The target was a phosphohistidine phosphatase from Hoeflea, with the sequence: MSSTSPTVLRLFLVRHAHSGWAAPGMRDFDRPLDAHGREEAARLAAMLLVNGYQPDRVVCSSARRCVETLELLLPPDAAWPAVDYTPELYADGAESYLEQIAAVRDEAVRSIMIVGHNPMVEDTGKSLVLRDPVAYLQALGHGFPTAGLAIFDCGNRGDGAIDGSARFVALLSPVDA

The starting design was a 63-residue minibinder, with the sequence: MSEKDKKIPEKFFERAILYLKIFEKKGVGEKFKELFFKLYLKKFEKFLKRVKKREEKEKKKKN

Computed backbone of the complex, before any changes:
Amino acid sequence: MSSTSPTVLRLFLVRHAHSGWAAPGMRDFDRPLDAHGREEAARLAAMLLVNGYQPDRVVCSSARRCVETLELLLPPDAAWPAVDYTPELYADGAESYLEQIAAVRDEAVRSIMIVGHNPMVEDTGKSLVLRDPVAYLQALGHGFPTAGLAIFDCGNRGDGAIDGSARFVALLSPVDA
Amino acid sequence: MSEKDKKIPEKFFERAILYLKIFEKKGVGEKFKELFFKLYLKKFEKFLKRVKKREEKEKKKKN
Repeated sequence: MSSTSPTVLRLFLVRHAHSGWAAPGMRDFDRPLDAHGREEAARLAAMLLVNGYQPDRVVCSSARRCVETLELLLPPDAAWPAVDYTPELYADGAESYLEQIAAVRDEAVRSIMIVGHNPMVEDTGKSLVLRDPVAYLQALGHGFPTAGLAIFDCGNRGDGAIDGSARFVALLSPVDA
Repeated sequence: MSEKDKKIPEKFFERAILYLKIFEKKGVGEKFKELFFKLYLKKFEKFLKRVKKREEKEKKKKN
């Protein structure tokens, strides 16, 4: 039986940074980052730059706090990777996140970033590593932090990327060194 | 420089100020700060080179 491994897909899974309260009449969808959240996002951006983490594609919830988080993560002039602003990441459960990961079948795309909301980002991570979850669960500790970044490597594409066999690489938190 | 291009240097400057505040608050080490700003300025330099090349191509197309 021959074995052919597809190109690894690296996933950068991000929870939006801390956000402020909605003003009277403002929808939750429109809540912005607060000053603390902007600082968190900037610290994560510094980690991305120093580590050379740069996604080939980005899928971002359309909620304002996710859009604002992403804007701070990438340089202002980024030769922006293709960014898809997807309201389903706000409106739907973790299955919408898994569908985005499974949709990446082009092996020339080596990495994707997803910027979204808890509990969906935390639950997506749990689903990805379901076959060997201990390292991820230990890294989470008290939960997925705001402006946190979990990194996974998927050895397969399509439905094989989301079958629980992904490998947890790291959790970067802007509040830790 | 286009109107879009003019706003990008302002964003680089505003973020540089934000990064300085953050690194002071956390007591970030000098070596990390030096590496970060070296890489950050290199990003800004690359942006300026891209704008210059685009403007040179646009001038040639007008001939």

The target site combined helices and loops. One helical stretch presented charged Arg38, Glu39 and Arg43 alongside nonpolar Ala42, Ala45, Ala46, Met47, Leu49 and Val50, and another supplied Glu71 and Leu72. The loops contributed Gln54, Ala177 and the segment from Pro75 to Trp80. All structures and outcomes were computed by comparing predicted interfaces, and none was measured. Each step applied one or more edits to the parent, the best binder up to that point.

Step 1 made Phe32Tyr + Lys43Phe + Phe47Tyr, and the predicted association with the target was disfavored relative to the parent. The edits gave the binder's second helix two hydroxyl groups and replaced a positive charge with an aromatic ring. Neither the starting design nor the variant could be placed reliably on the target, so no contact explained the decline. The edits were dropped.

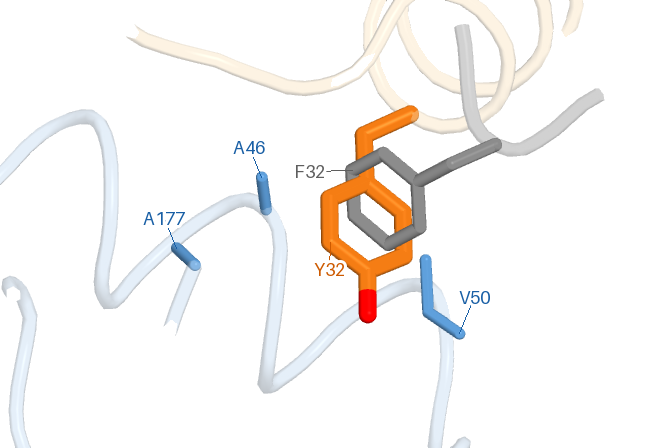
Binder edit Phe32Tyr, with the old side chain in gray, the new one in orange, and target Ala46, Val50 and Ala177 in blue. Dashes in these pictures mark polar contacts in a single prediction; the text counts only contacts that most of the models share.

With Leu18Glu in place at step 2, the binder plausibly bound the target worse, according to the prediction. A nonpolar side chain on the first helix became acidic, but the binding mode remained uncertain and no partner for the new charge could be identified. The parent was unchanged.

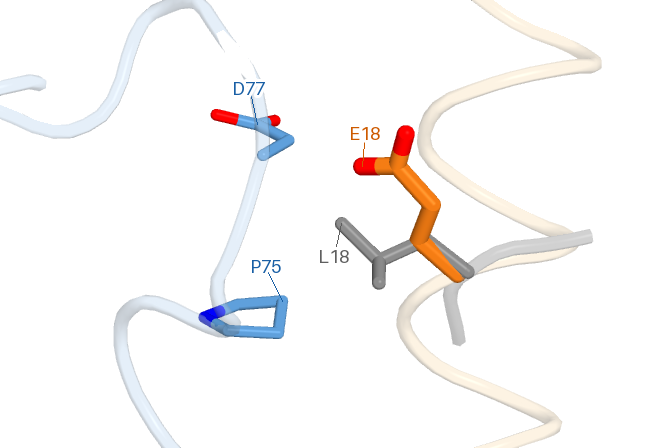
Leu18Glu near target Pro75 and Asp77, with the parent overlaid on the variant's pose.

Per the model, Ile8Val + Phe12Met + Lys25Phe in step 3 probably lowered affinity for the target. These edits trimmed two nonpolar side chains early in the first helix and exchanged a charge for a ring near its end. The binder again lacked a defined position, leaving the cause open, and the edits were discarded.

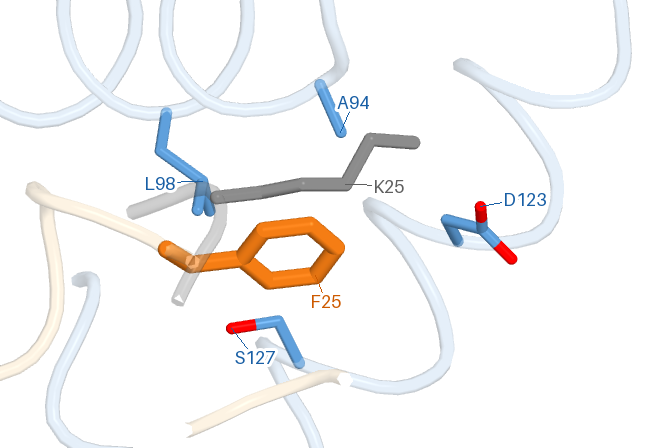
Lys25Phe near target Ala94, Leu98, Asp123 and Ser127, with the parent overlaid on the variant's pose.

For the binder carrying Lys33Arg in step 4, the computed association was less favorable than for the parent. The edit preserved a positive charge on the second helix while replacing an amine with a broader guanidinium group. There were no dependable contacts to interpret, and lysine was retained.

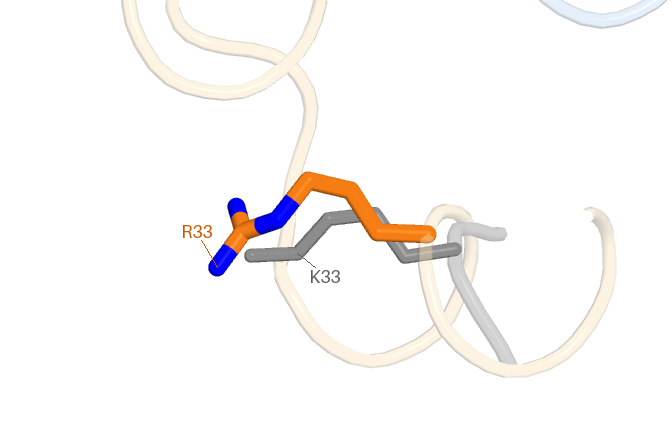
Lys33Arg, with the parent overlaid on the variant's pose and no target residue close enough to draw.

Step 5 introduced Phe36Tyr + Leu39Phe + Lys43Ile, and the prediction was that the binder plausibly bound less well. The second helix gained bulk at two positions and lost a charge at the third. Its placement on the target stayed unresolved, no single edit could be blamed, and none was kept.

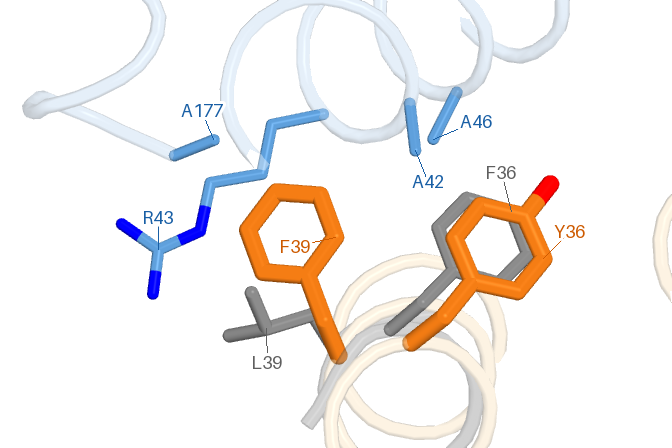
Phe36Tyr + Leu39Phe near target Ala42, Arg43, Ala46 and Ala177, with the parent overlaid on the variant's pose.

In step 6, Ile8Thr + Arg15Leu + Lys49Glu probably reduced the modelled affinity. The edits made the lysine-rich binder less positive and position 8 more polar, without yielding a credible complex from which to read a cause. They were set aside.

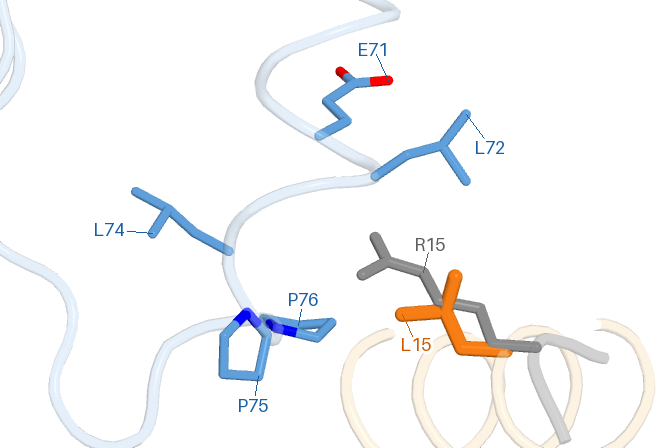
Arg15Leu with target Glu71, Leu72, Leu74, Pro75 and Pro76.

For the binder carrying Arg15Tyr alone in step 7, association was predicted to be disfavored relative to the parent. A flexible, positive side chain gave way to a neutral aromatic one, and the geometry was too uncertain to explain the result. Arginine stayed.

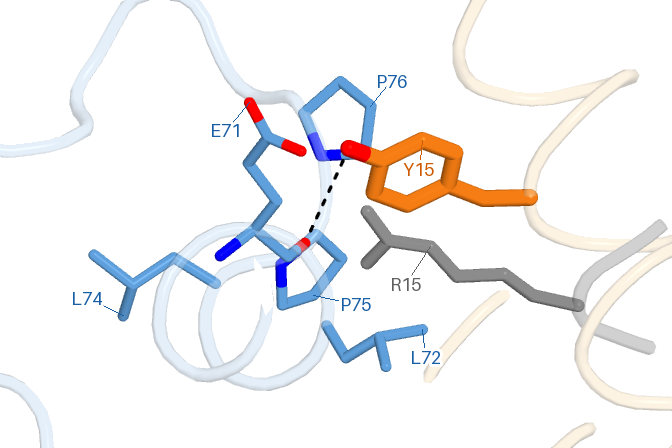
Arg15Tyr with target Glu71, Leu72, Leu74, Pro75 and Pro76.

With Phe32Trp + Leu39Ile + Arg50Lys in place at step 8, computed binding was plausibly weaker. Each edit kept its chemical class while altering size or branching on the second helix. The binder still had no settled orientation, and the starting design remained the parent.

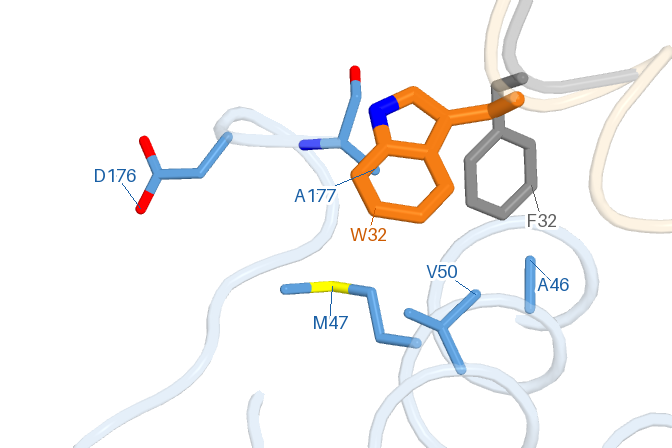
Phe32Trp near target Ala46, Met47, Val50, Asp176 and Ala177, with the parent overlaid on the variant's pose.

Per the model, Phe12Tyr in step 9 probably boosted affinity for the target. The binder now adopted a defined pose, in which its Tyr12 lay against target Pro76 and formed a hydrogen bond to target Asp77. Aromatic rings pack well on proline, and because the edit added only a hydroxyl, the new hydrogen bond may have helped fix the first helix against this loop. The variant became the parent.

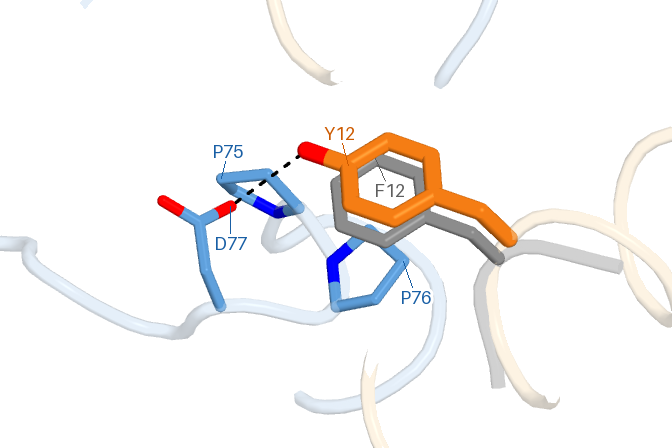
Phe12Tyr with target Pro75, Pro76 and Asp77.

For the binder carrying Pro9Ala + Lys26Thr + Val28Ile in step 10, the predicted association was favored over the parent. Binder Lys26 had hydrogen-bonded to the backbone of target Val175 and Ala177, but had also rested against the like-charged target Arg43. Neutral Thr26 instead packed against target Glu39 and Arg43 and hydrogen-bonded to the latter. In the binder's loop, Ile28 sat against target Ala177, which the shorter valine had only grazed. Position 9 made no lasting contact before or after.

Elsewhere, binder Tyr19 gained a hydrogen bond to the backbone of target Leu72, and binder Phe23 settled onto target Ala42 and Arg43. Binder Ile22 lost contact with target Arg43, as did binder Phe36 with target Val50. Relief of charge repulsion and closer loop packing were both reasonable explanations, though neither was isolated. All three edits were carried forward.

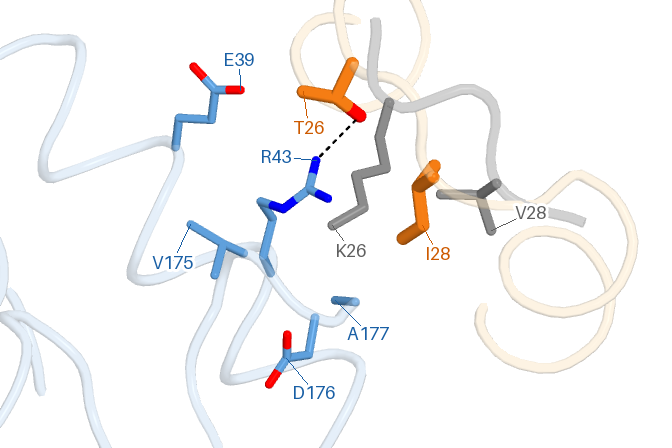
Lys26Thr + Val28Ile with target Glu39, Arg43, Val175, Asp176 and Ala177.

With Phe32Leu in place at step 11, the binder plausibly bound the target better in the prediction. Phenylalanine had contacted target Ala46, Met47 and Val50, whereas leucine kept Ala46 and Val50 and reached Ala177 instead of Met47. A smaller, more flexible nonpolar side chain may have fitted this patch more easily. That reading agreed with the setbacks involving tyrosine and tryptophan here, although those came with other edits. Leu32 was kept.

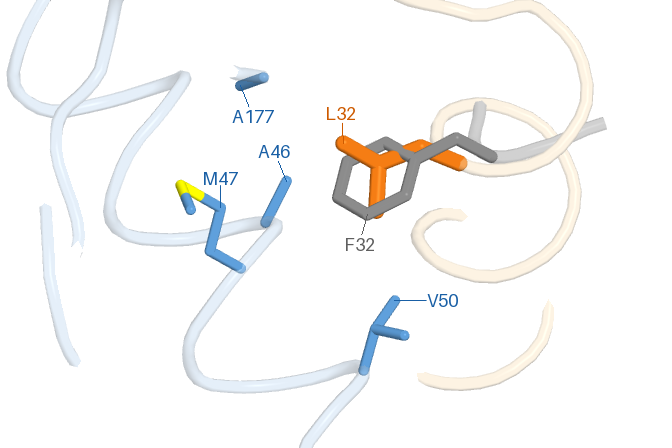
Phe32Leu with target Ala46, Met47, Val50 and Ala177.

Step 12 applied Leu18Glu to the current parent, and it probably raised the computed affinity. Leucine had only brushed target Leu72, while glutamate formed a salt bridge with target Arg38. A backbone hydrogen bond from binder Thr26 to target Arg43 was lost. The same edit had been unfavorable in step 2, suggesting that the charge helped only once the binder was positioned to bring it near a partner. Glu18 joined the parent.

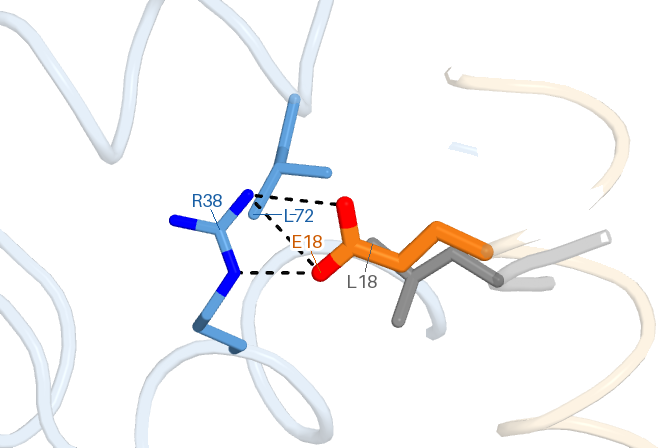
Leu18Glu with target Arg38 and Leu72.

For the binder carrying Phe23Val + Leu32Ser + Tyr40Asn in step 13, the modelled association was strongly disfavored relative to the parent. Binder Phe23 had covered target Ala42, binder Leu32 had lain against target Val50 and Ala177, and binder Tyr40 had made marginal contact with target Leu49 and Pro76. The variant could no longer be placed reliably. Smaller or more polar side chains likely removed nonpolar packing that held the pose, but their separate effects were unknown. The edits were rejected.

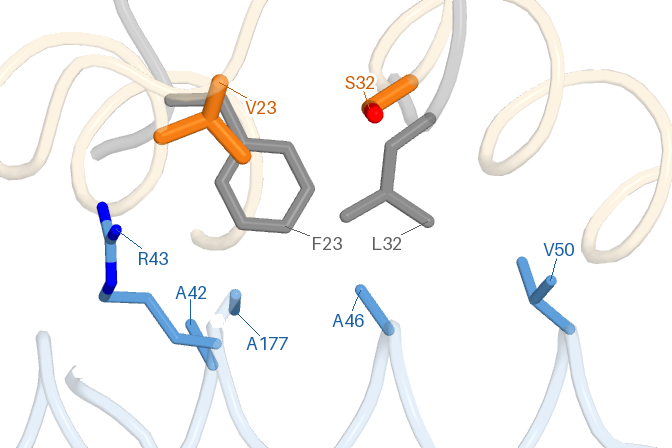
Phe23Val + Leu32Ser overlaid on the parent's pose, with target Ala42, Arg43, Ala46, Val50 and Ala177.

With Tyr12Phe + Arg15Ile + Lys43Arg in place at step 14, predicted binding was plausibly far weaker. Binder Tyr12 had packed along target Pro75, Pro76 and Asp77, hydrogen-bonding to the aspartate. Binder Arg15 had contacted target Glu71 and Pro76 and hydrogen-bonded to the backbone of target Glu71 and Leu74. Binder Lys43 had rested on target Leu49 and Pro75, with a hydrogen bond to target Gln54. The variant lost its defined pose. Given step 9, removal of the tyrosine hydroxyl was a likely contributor, though the other edits could have shared responsibility. The parent was retained.

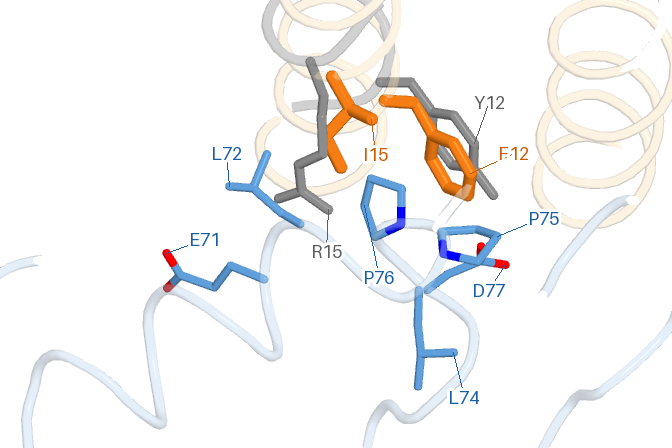
Tyr12Phe + Arg15Ile overlaid on the parent's pose, with target Glu71, Leu72 and Leu74 through Asp77.

Per the model, Arg15Leu + Gly29Asn + Leu35Glu in step 15 probably increased affinity. Binder Leu15 gave up the arginine's hydrogen bonds and made nonpolar contact with target Leu72 and Pro76. Binder Asn29 just reached target Ala177, where glycine had made no stable contact, and binder Glu35 lay against target Val50 as leucine had. Binder Leu32 also gained contact with target Met47, and binder Phe36 with target Ala45.

The added packing may have outweighed the lost hydrogen bonds. However, Arg15Leu had also appeared in the unfavorable step 6, and no edit could be credited individually. All three were adopted.

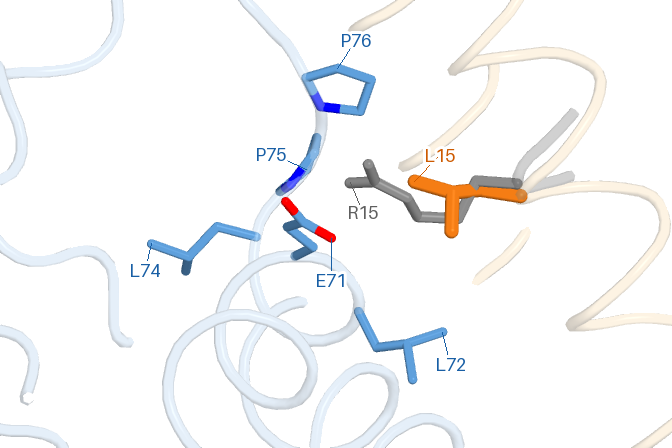
Arg15Leu beside target Glu71, Leu72, Leu74, Pro75 and Pro76.

For the binder carrying Phe23Leu in step 16, the computed association was disfavored relative to the parent. Both side chains contacted target Ala42 and Arg43, and binder Ile28 even gained contact with that arginine, so the contacts did not account for the decline. The flat ring may have covered this surface more fully. Phe23 was retained.

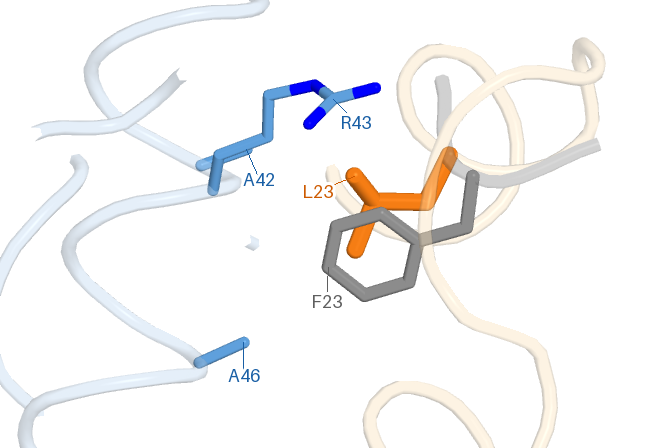
Phe23Leu with target Ala42, Arg43 and Ala46.

With Ile22Leu + Ile28Tyr + Leu39Val in place at step 17, the model indicated that the binder plausibly bound much worse. Binder Ile22 had met target Glu39 and Ala42, binder Ile28 had met target Ala177, and binder Leu39 had met target Leu49 and Val50. With these side chains respectively reshaped, enlarged and shortened, no reliable binding mode remained. A disrupted nonpolar fit was a possible cause, but it could not be assigned to one edit. None was carried forward.

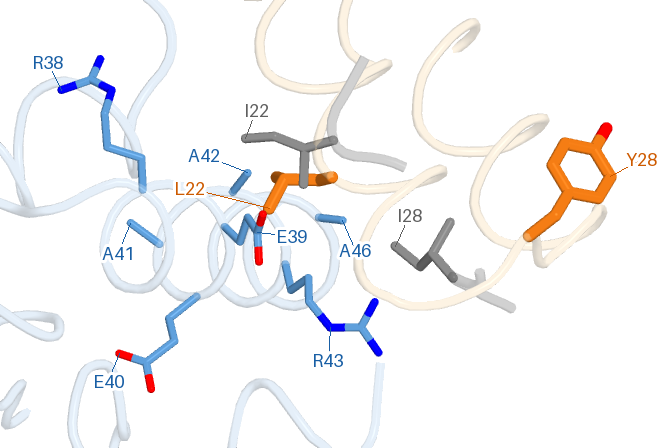
Ile22Leu + Ile28Tyr overlaid on the parent's pose, with target Arg38 through Arg43 and Ala46.

The best design overall came from step 15 and carried Pro9Ala + Phe12Tyr + Arg15Leu + Leu18Glu + Lys26Thr + Val28Ile + Gly29Asn + Phe32Leu + Leu35Glu. It had a confidently modelled interface and was predicted to bind far better than the starting design. Its sequence was: MSEKDKKIAEKYFELAIEYLKIFEKTGINEKLKEEFFKLYLKKFEKFLKRVKKREEKEKKKKN

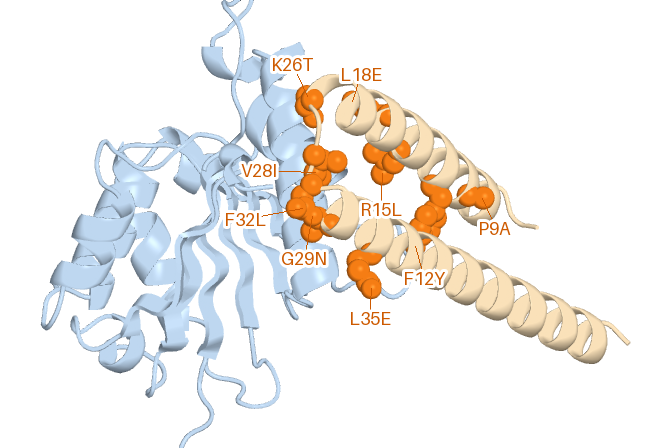
The whole final complex, with the target in pale blue, the binder in pale orange and side chains that differ from the start as orange spheres.

Taken together, the predictions favored a nonpolar binder face over the target's alanine-rich helix. Binder Tyr19, Ile22 and Phe23 gathered around target Ala42, with Tyr19 also hydrogen-bonding to the backbone of target Leu72. Binder Leu32, Phe36 and Leu39 covered the patch from target Ala45 to Val50, and binder Ile28 met target Ala177. Shape preferences were local, since single edits favored phenylalanine over leucine at binder position 23 and the reverse at 32. At the loop around target Pro76, the clearest preference was for tyrosine at binder position 12, supported by packing from binder Ile8, Lys11 and Leu15. In the best design, that tyrosine hydrogen-bonded to the backbone of target Pro76 rather than to Asp77.

Around this core, the favored design matched the target's polar groups. It placed an acid at binder position 18 for target Arg38, a neutral hydrogen-bonding side chain at 26 for target Arg43, lysine at 43 for target Gln54, and positive charges at 25 and 50 for target Glu39 and Asp77, respectively. Of these, only Glu18 was tested alone. The predictions argued against removing the hydroxyl at binder position 12 and, less directly because the edits were combined, against a positive charge beside target Arg43, a small polar residue at binder position 32, and reshaping several nonpolar contacts at once.